A histidine in the zinc-binding motif of the target, a bacterial peptidase M10 metallopeptidase domain-containing protein, marked the site, alongside an exposed strand and its neighboring loops. The starting design was a 65-residue minibinder that paired its first strand with that target strand and laid its second helix nearby. All structures and binding outcomes were computed, and none was measured.

Target sequence: MISSDIQKYIENSKIRGQLAGWKKSFVNYFITPPPGTSNTKDFIYFQTTKAANSWNSFLRKNAIPIQFQEVFTPNEADIVVHRTKVGRVYEGMCKYLSVINGEIKKISIDIGLPNTFSGKETTELSIYCAIMHEFGHALGLGHGIDPDDIMFVPHQKNISSPSENDLYILKKIYN

Starting binder sequence: MIIEFFHSKGYRVIIDGNDVEILDKYGNPIDKEEFKEIDEDVREDILDELADLNVRLHFKDDEDQ

Predicted structure:
């Protein structure tokens, strides 16, 4: 049974009046190295690939025909994942750089470093959950309506996987 | 061209050319005076991101029209 609140989640997910998503089976993401280094596989890198793989398992289990795929050059990327900019205090930020007629074309994600998290919560789980949230935005999800939703704000300590509400919206986007 | 971004404190920023709209976590537009009263760190994050995108934040004169 769809609650009356689910319509708000649908509205939260619309970009200029319509739900938007990818029109391809594989969505490429590239994780930038930290400034002044190259090809660094650190804690944020591994949490990012873990989150992408968890989304892929969830999407496959629920027959949603989209998969995230890591690529190793920015030229191939649909999504560029940055480690946070100096002086920022967010857990994550997702930018829709190009959306055309309900089709997402290009996204930029910034992932916060542990010392930029509000309240100084620095657990492995909280960083993973923030990245899961940003990849939810990358699929076209807005902010959720229930504390159990991975897309709910503020971030809930014990929520590390998508909810039934999150799935309902994904099915609306990808049929 | 339209660019949107979500800040992890729940704010959503919608950029349509020179027009910028900021929504709170409930989806409600906020005006110039409300934006001045949000958490300073969040305000600076939003302003810094707009600057990175070469966008100046302009609230409409006489926002009630």
């Amino acid at each position: 049974m769809i609650s009356s609140d689910i319509q708000k989640y649908i509205e939260n997910s619309k970009i200029r009046g319509q739900l938007a998503g990818w029109k391809k089976s594989f969505v490429n993401y590239f994780i930038t190295p930290p400034p002044g280094t190259s090809n660094t596989k650190d804690f944020i890198y591994f949490q990012t690939t873990k989150a992408a793989n968890s989304w892929n398992s969830f999407l496959r289990k629920n027959a949603i025909p989209i998969q995230f795929q890591e690529v190793f050059t920015p030229n191939e990327a649909d999504i560029v994942v940055h480690r946070t900019k100096v002086g920022r205090v967010y857990e994550g930020m997702c930018k829709y750089l190009s959306v055309i007629n309900g089709e997402i074309k290009k996204i930029s994600i910034d992932i916060g470093l542990p010392n930029t998290f509000s309240g100084k919560e620095t657990t492995e789980l909280s960083i993973y959950c923030a990245i899961m949230h940003e990849f939810g935005h990358a699929l076209g999800l807005g902010h959720g309506i229930d504390p159990d939703d991975i897309m709910f704000v503020p971030h809930q300590k014990n929520i590390s996987s998508p909810s039934e509400n999150d799935l309902y919206i994904l099915k609306k986007i990808y049929n | 061209m339209i660019i949107e971004f979500f800040h992890s404190k729940g704010y959503r920023v919608i950029i349509d050319g020179n027009d910028v709209e900021i929504l709170d976590k409930y989806g409600n537009p906020i005006d110039k005076e409300e934006f001045k009263e949000i958490d300073e760190d969040v305000r600076e994050d939003i302003l810094d991101e707009l600057a990175d995108l070469n966008v100046r934040l302009h609230f409409k004169d006489d926002e009630d029209q």

Each step was compared with the reference, the best design up to that point. Step 1 introduced F6Y+E49K. Binder Phe6 had packed against target Tyr96, His137, Gly142 and His143, while binder Glu49 had formed salt bridges with target Arg88 and Lys95. The predicted effect on binding was strongly unfavorable. The variant could not be placed reliably, so explanations remained tentative: the added hydroxyl may have fitted poorly, or the lysine may have been repelled by its basic neighbors.

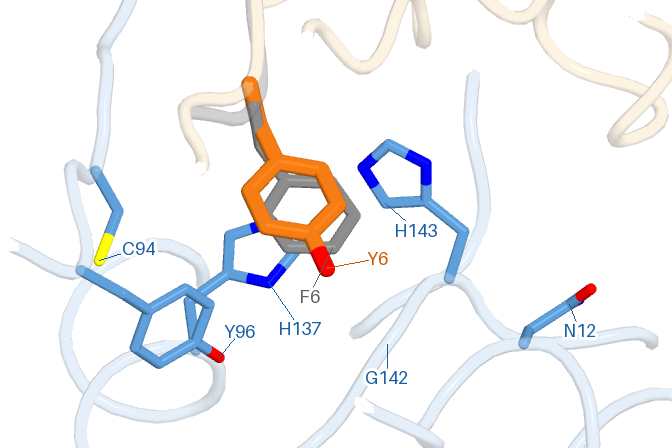
F6Y overlaid on the earlier pose, with the old side chain gray, the new one orange, and target residues including Tyr96 and His137 blue. Dashes in these pictures mark polar contacts in a single prediction; the description keeps to bonds found in a majority of the models.

Step 2 made E4N+F5I in the first strand, where Glu4 had hydrogen-bonded backbone to backbone with target Tyr96 and Phe5 had rested on target Met93 and Lys95. The computed outcome was positive for binding, and the variant became the reference. Those contacts survived, and Asn4 added packing against target Ile15 and Tyr96. A β-branched isoleucine may have favored the paired strand, although neither substitution was isolated.

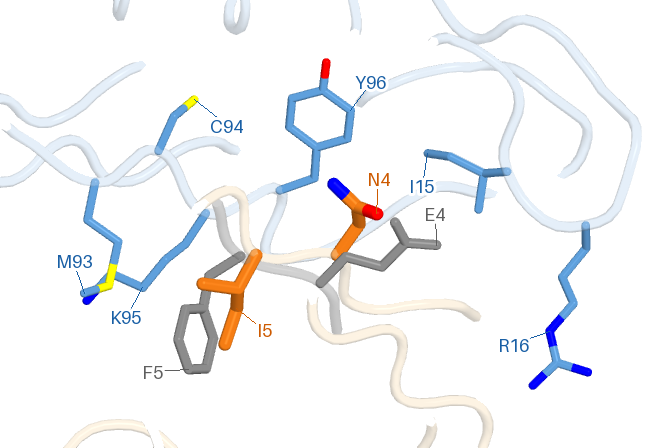
E4N+F5I with target Ile15, Met93, Lys95 and Tyr96.

Step 3 combined N4F+F6M+E44D. Binder Asn4 had touched target Ile15 and Tyr96, binder Phe6 had met target Tyr96, His137 and Gly142, and binder Glu44 had paired with target Arg88. The set made for a far worse predicted binder. Phe4 and Asp44 kept their predecessors' contacts, but Met6 lost target Gly142 and the binder's N-terminus lost packing. Flexible methionine possibly filled the site less well than a flat ring.

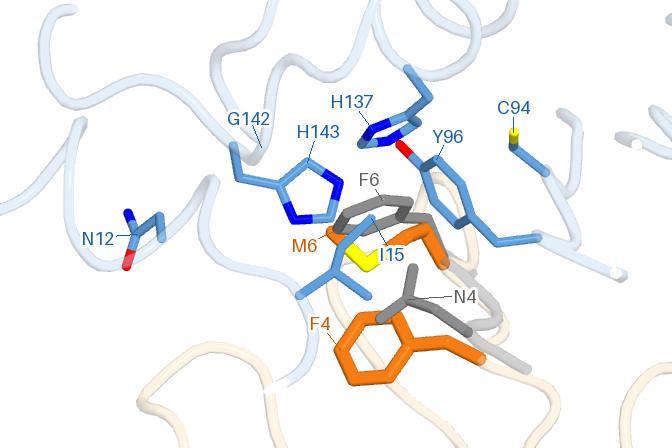
N4F+F6M with target Ile15, Tyr96, His137 and Gly142.

Step 4 tested I2Y alone. Binder Ile2 had lain against target Ile15 and Arg16 and shared a backbone hydrogen bond with target Val99. The binding prediction was favorable, and I2Y was carried forward. Tyr2 packed against target Arg16 and hydrogen-bonded to its backbone. A broad ring with a polar tip plausibly suited the arginine well enough to offset contacts lost nearby.

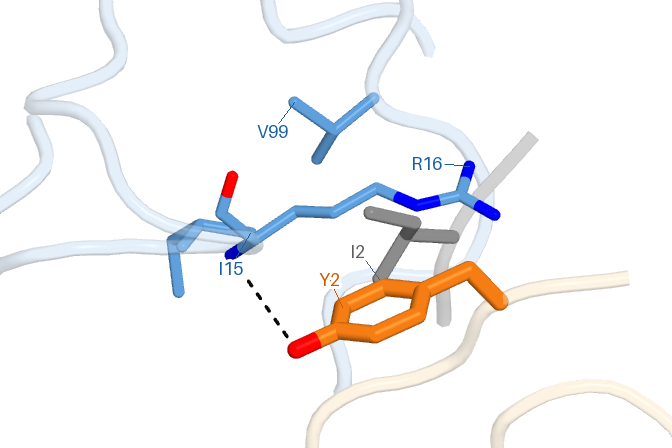
I2Y with target Ile15, Arg16 and Val99.

Step 5 applied N4E+D48E+N54G. In the binder, Asn4 had contacted target Ile15 and Tyr96, Asp48 had grazed target Arg88, and Asn54 had lacked a steady partner. Computed binding was essentially flat, and the reference stood. Glu4 preserved the strand contacts, and Glu48 formed a salt bridge with target Arg88 as binder Asp41 lost its contact there, suggesting an exchange without net gain.

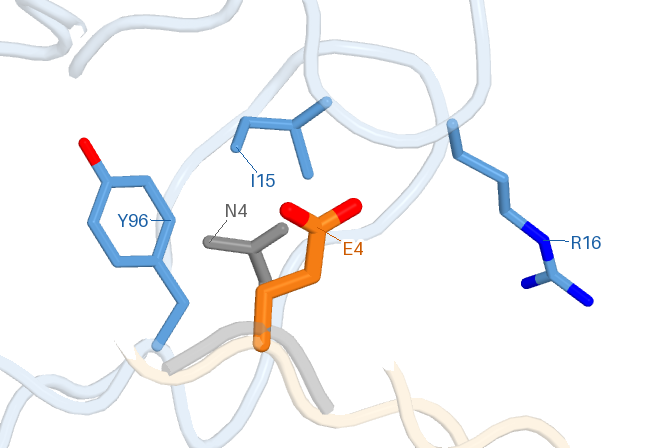
N4E with target Ile15, Arg16 and Tyr96.

Step 6 brought in K9R+D41N+H58K. Binder Lys9 had brushed target Val153, binder Asp41 had leaned on target Arg88, and binder His58 had made no lasting contact. The combination gave a better predicted binder and became the reference. Arg9 formed a salt bridge with target Glu91, which binder His7 now also touched, while Asn41 only skimmed the target. The new charge pair was a likely contributor, though its share could not be separated.

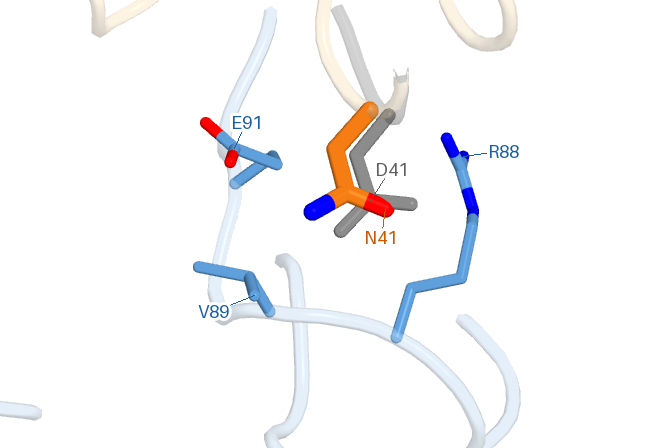
D41N with target Arg88, Val89 and Glu91.

Step 7 examined D45F+L57E. Binder Asp45, on the second helix, had formed a salt bridge with target Arg88 and packed against target Glu91; Leu57 lay in a binder loop without steady target contact. The predicted effect was strongly unfavorable. Neither new residue engaged the target consistently, and binder His7 lost target Glu91. Removal of the salt bridge offered one explanation.

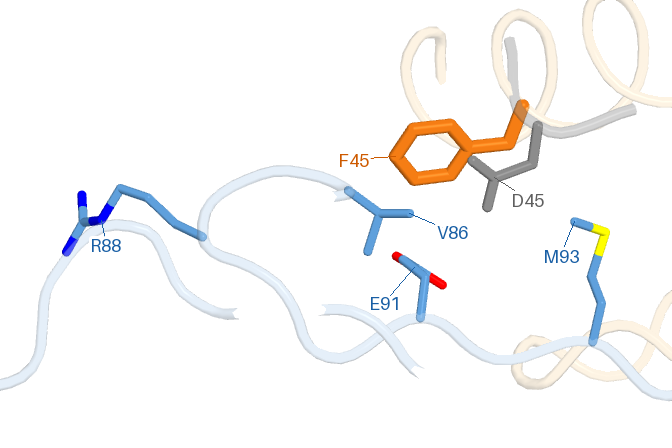
D45F with target Val86, Arg88, Glu91 and Met93.

Step 8 placed L53F in the second helix, where the leucine had made no persistent target contact. The computed outcome was about level for binding, and the substitution was not kept. Phe53 reached target Leu97, but this extra hydrophobic contact apparently added little.

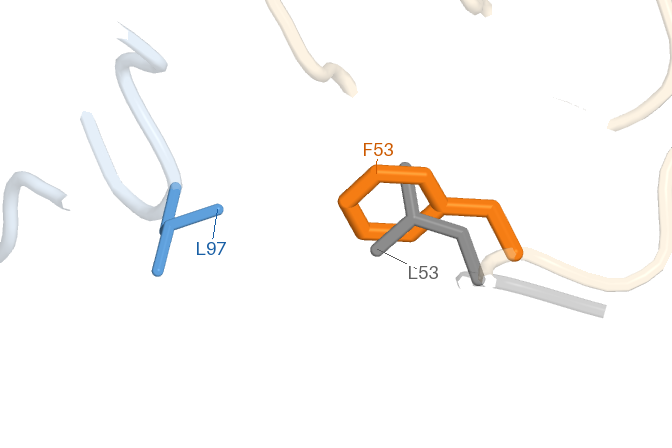
L53F with target Leu97.

Step 9 joined F6Y+E44S+E49Q. Binder Phe6 had sat among target Ile15, Tyr96, His137, Gly142 and His143, while binder Glu44 and Glu49 had paired with target Arg88 and Lys95, respectively. The result was a worse predicted binder. Tyr6 retained most of the ring's contacts, but both salt bridges disappeared, as did hydrogen bonding between binder Ser8 and target Gly92. These polar losses could have accounted for the decline, leaving the hydroxyl's role unresolved.

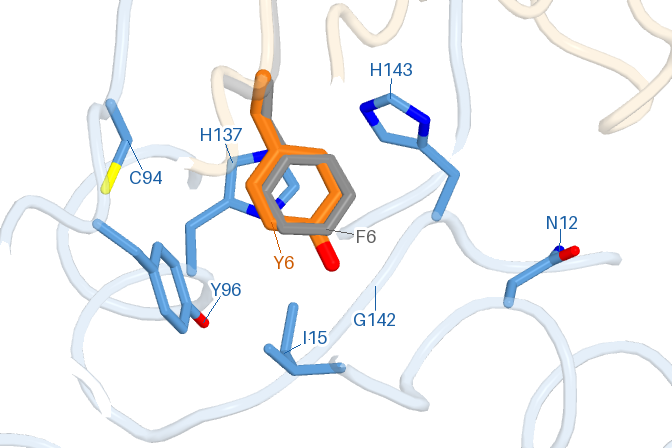
F6Y with target Ile15, Tyr96, His137 and His143.

Step 10 introduced H7Q+D16P. Binder His7 had rested against target Glu91, and Asp16, in the binder's second strand, had formed a salt bridge with target Arg16. The prediction was highly unfavorable for binding. No dependable pose emerged to explain it. Proline lacks both the charge and a backbone amide hydrogen, so it may have disturbed the binder's sheet as well as the interface.

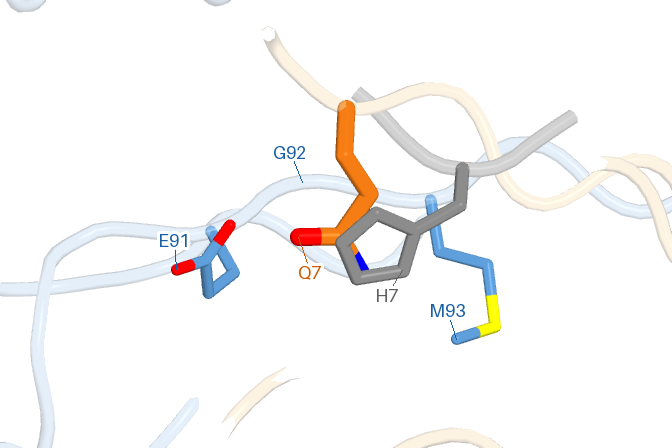
H7Q overlaid on the earlier pose, with target Glu91, Gly92 and Met93.

Step 11 made Y2I+N4E+D45E. Binder Tyr2 had contacted target Arg16, binder Asn4 had met target Ile15 and Tyr96, and binder Asp45 had engaged target Arg88 and Glu91. The computed outcome was sharply negative for binding. Ile2 and Glu4 kept those partners, but Glu45 lay against target Arg88 and Val89 without a salt bridge, and binder His7 and Arg9 lost packing with target Glu91. The longer acid may have misplaced its charge, compounding the reversal of I2Y.

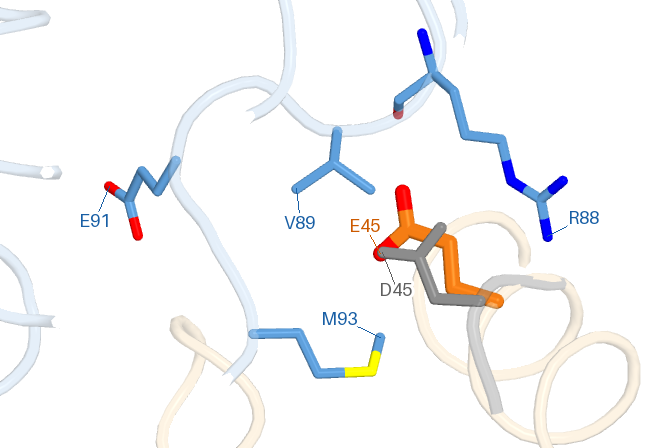
D45E with target Arg88, Val89, Glu91 and Met93.

Step 12 isolated D45F, replacing the aspartate that had paired with target Arg88 and touched target Glu91. It made for a worse predicted binder. Phe45 settled against target Met93, while binder His7 and Arg9 stopped packing against target Glu91. Hydrophobic contact seemingly could not replace a short carboxylate beside this charged loop.

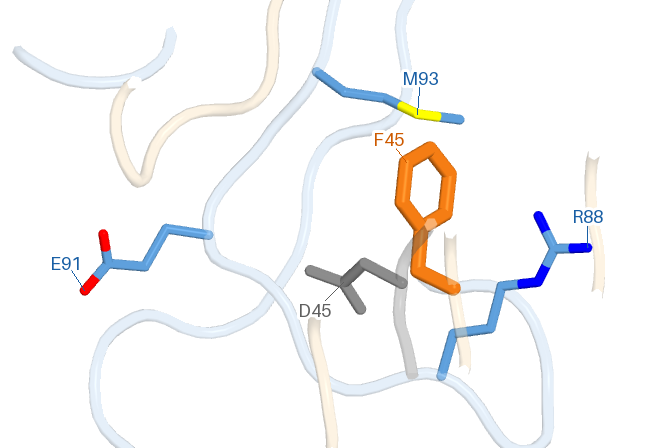
D45F with target Arg88, Glu91 and Met93.

Step 13 tested R9M+D45N, at binder positions that had formed salt bridges with target Glu91 and Arg88, respectively. The predicted effect on binding was unfavorable. Met9 lay against target Tyr90 and Asn45 against target Arg88, with neither bridge remaining. Because asparagine nearly matches aspartate in size, the result suggested that charge mattered, although either substitution could have been responsible.

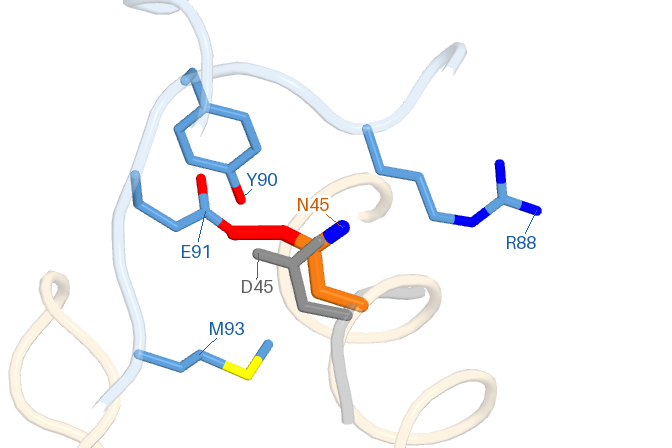
D45N with target Arg88, Tyr90, Glu91 and Met93.

Step 14 combined D45F+R56L. Binder Asp45 had contacted target Arg88 and Glu91, whereas Arg56, in a binder loop, had no regular target partner. The computed outcome was strongly negative for binding. Phe45 traded the salt bridge for packing against target Val86 and Met93, and Leu56 remained unengaged. The contacts did not explain why the decline exceeded that of D45F alone.

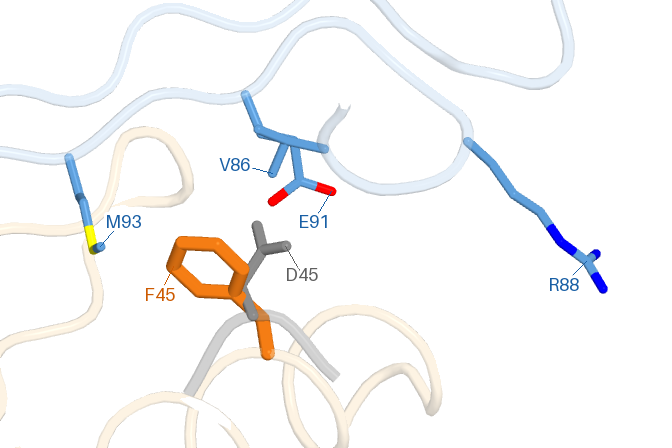
D45F beside target Val86, Arg88, Glu91 and Met93.

Step 15 applied D31S+D45F, altering a loop aspartate without stable target contact and the helical aspartate paired with target Arg88. The pair yielded a worse predicted binder. Ser31 found no partner and Phe45 touched target Met93, so the missing salt bridge was again the probable cause.

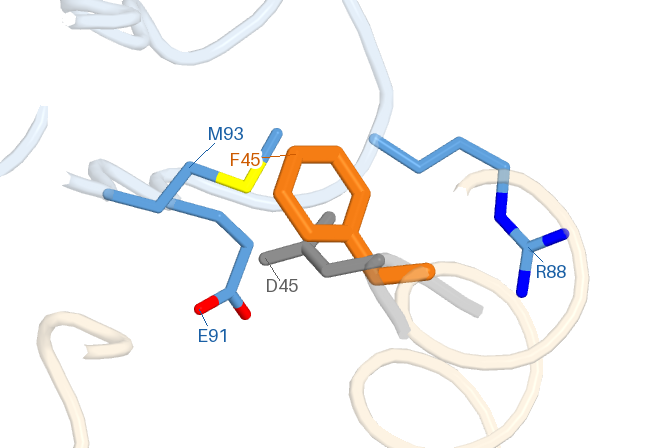
D45F beside target Arg88, Glu91 and Met93.

Step 16 examined D45F+D62S. Binder Asp45 had held target Arg88 in a salt bridge, while binder Asp62 had made no sustained contact. The binding prediction was unfavorable. Phe45 met target Val86 and Met93, and Ser62 gained no partner, consistent with the same uncompensated loss of a charge pair.

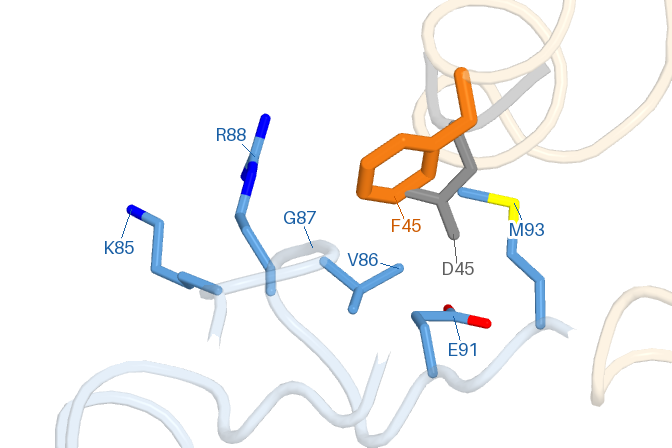
D45F with target Lys85, Val86, Arg88, Glu91 and Met93.

The best design overall was the reference established in step 6. It carried I2Y+E4N+F5I+K9R+D41N+H58K and was predicted to bind far better than the start, with a confidently modelled interface.

Final binder sequence: MYINIFHSRGYRVIIDGNDVEILDKYGNPIDKEEFKEIDENVREDILDELADLNVRLKFKDDEDQ

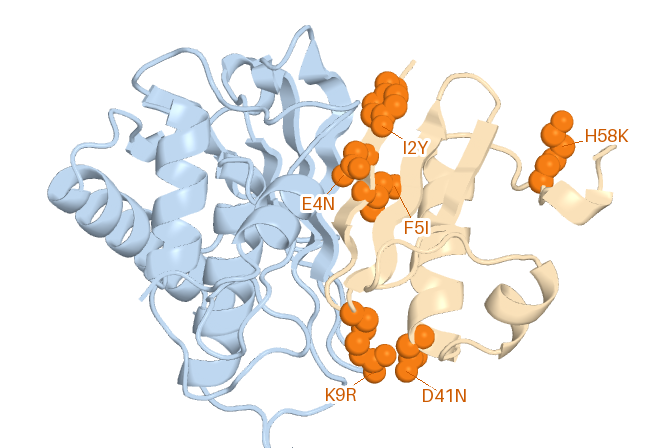
The final complex, with the target pale blue, the binder pale orange, and side chains that differ from the start as orange spheres.

The predictions favored a binder whose first strand and following loop paired with the backbone of target Tyr96, Cys94 and Gly92 through binder positions 4, 6 and 8. Along that strand, they favored tyrosine at position 2 against target Arg16, the only gain traced to a single substitution, and asparagine at 4 together with hydrophobic isoleucine at 5. Phenylalanine at 6 remained the preferred neighbor of target Tyr96, His137 and His143, although tyrosine and methionine were tried there only alongside other changes.

Around the strand, the predictions favored complementary charges: binder Arg9 facing target Glu91, binder Asp16 facing target Arg16, binder Glu44 and Asp45 facing target Arg88, and binder Glu49 facing target Lys95. Position 45 appeared to need a short acid, since every variant with phenylalanine, asparagine or glutamate there fared worse, though only phenylalanine was tested alone. The computed results argued against neutralizing or reversing these charges and, less certainly, against glutamine at position 7 or proline in the second strand, while an aromatic ring at position 53 brought no clear benefit.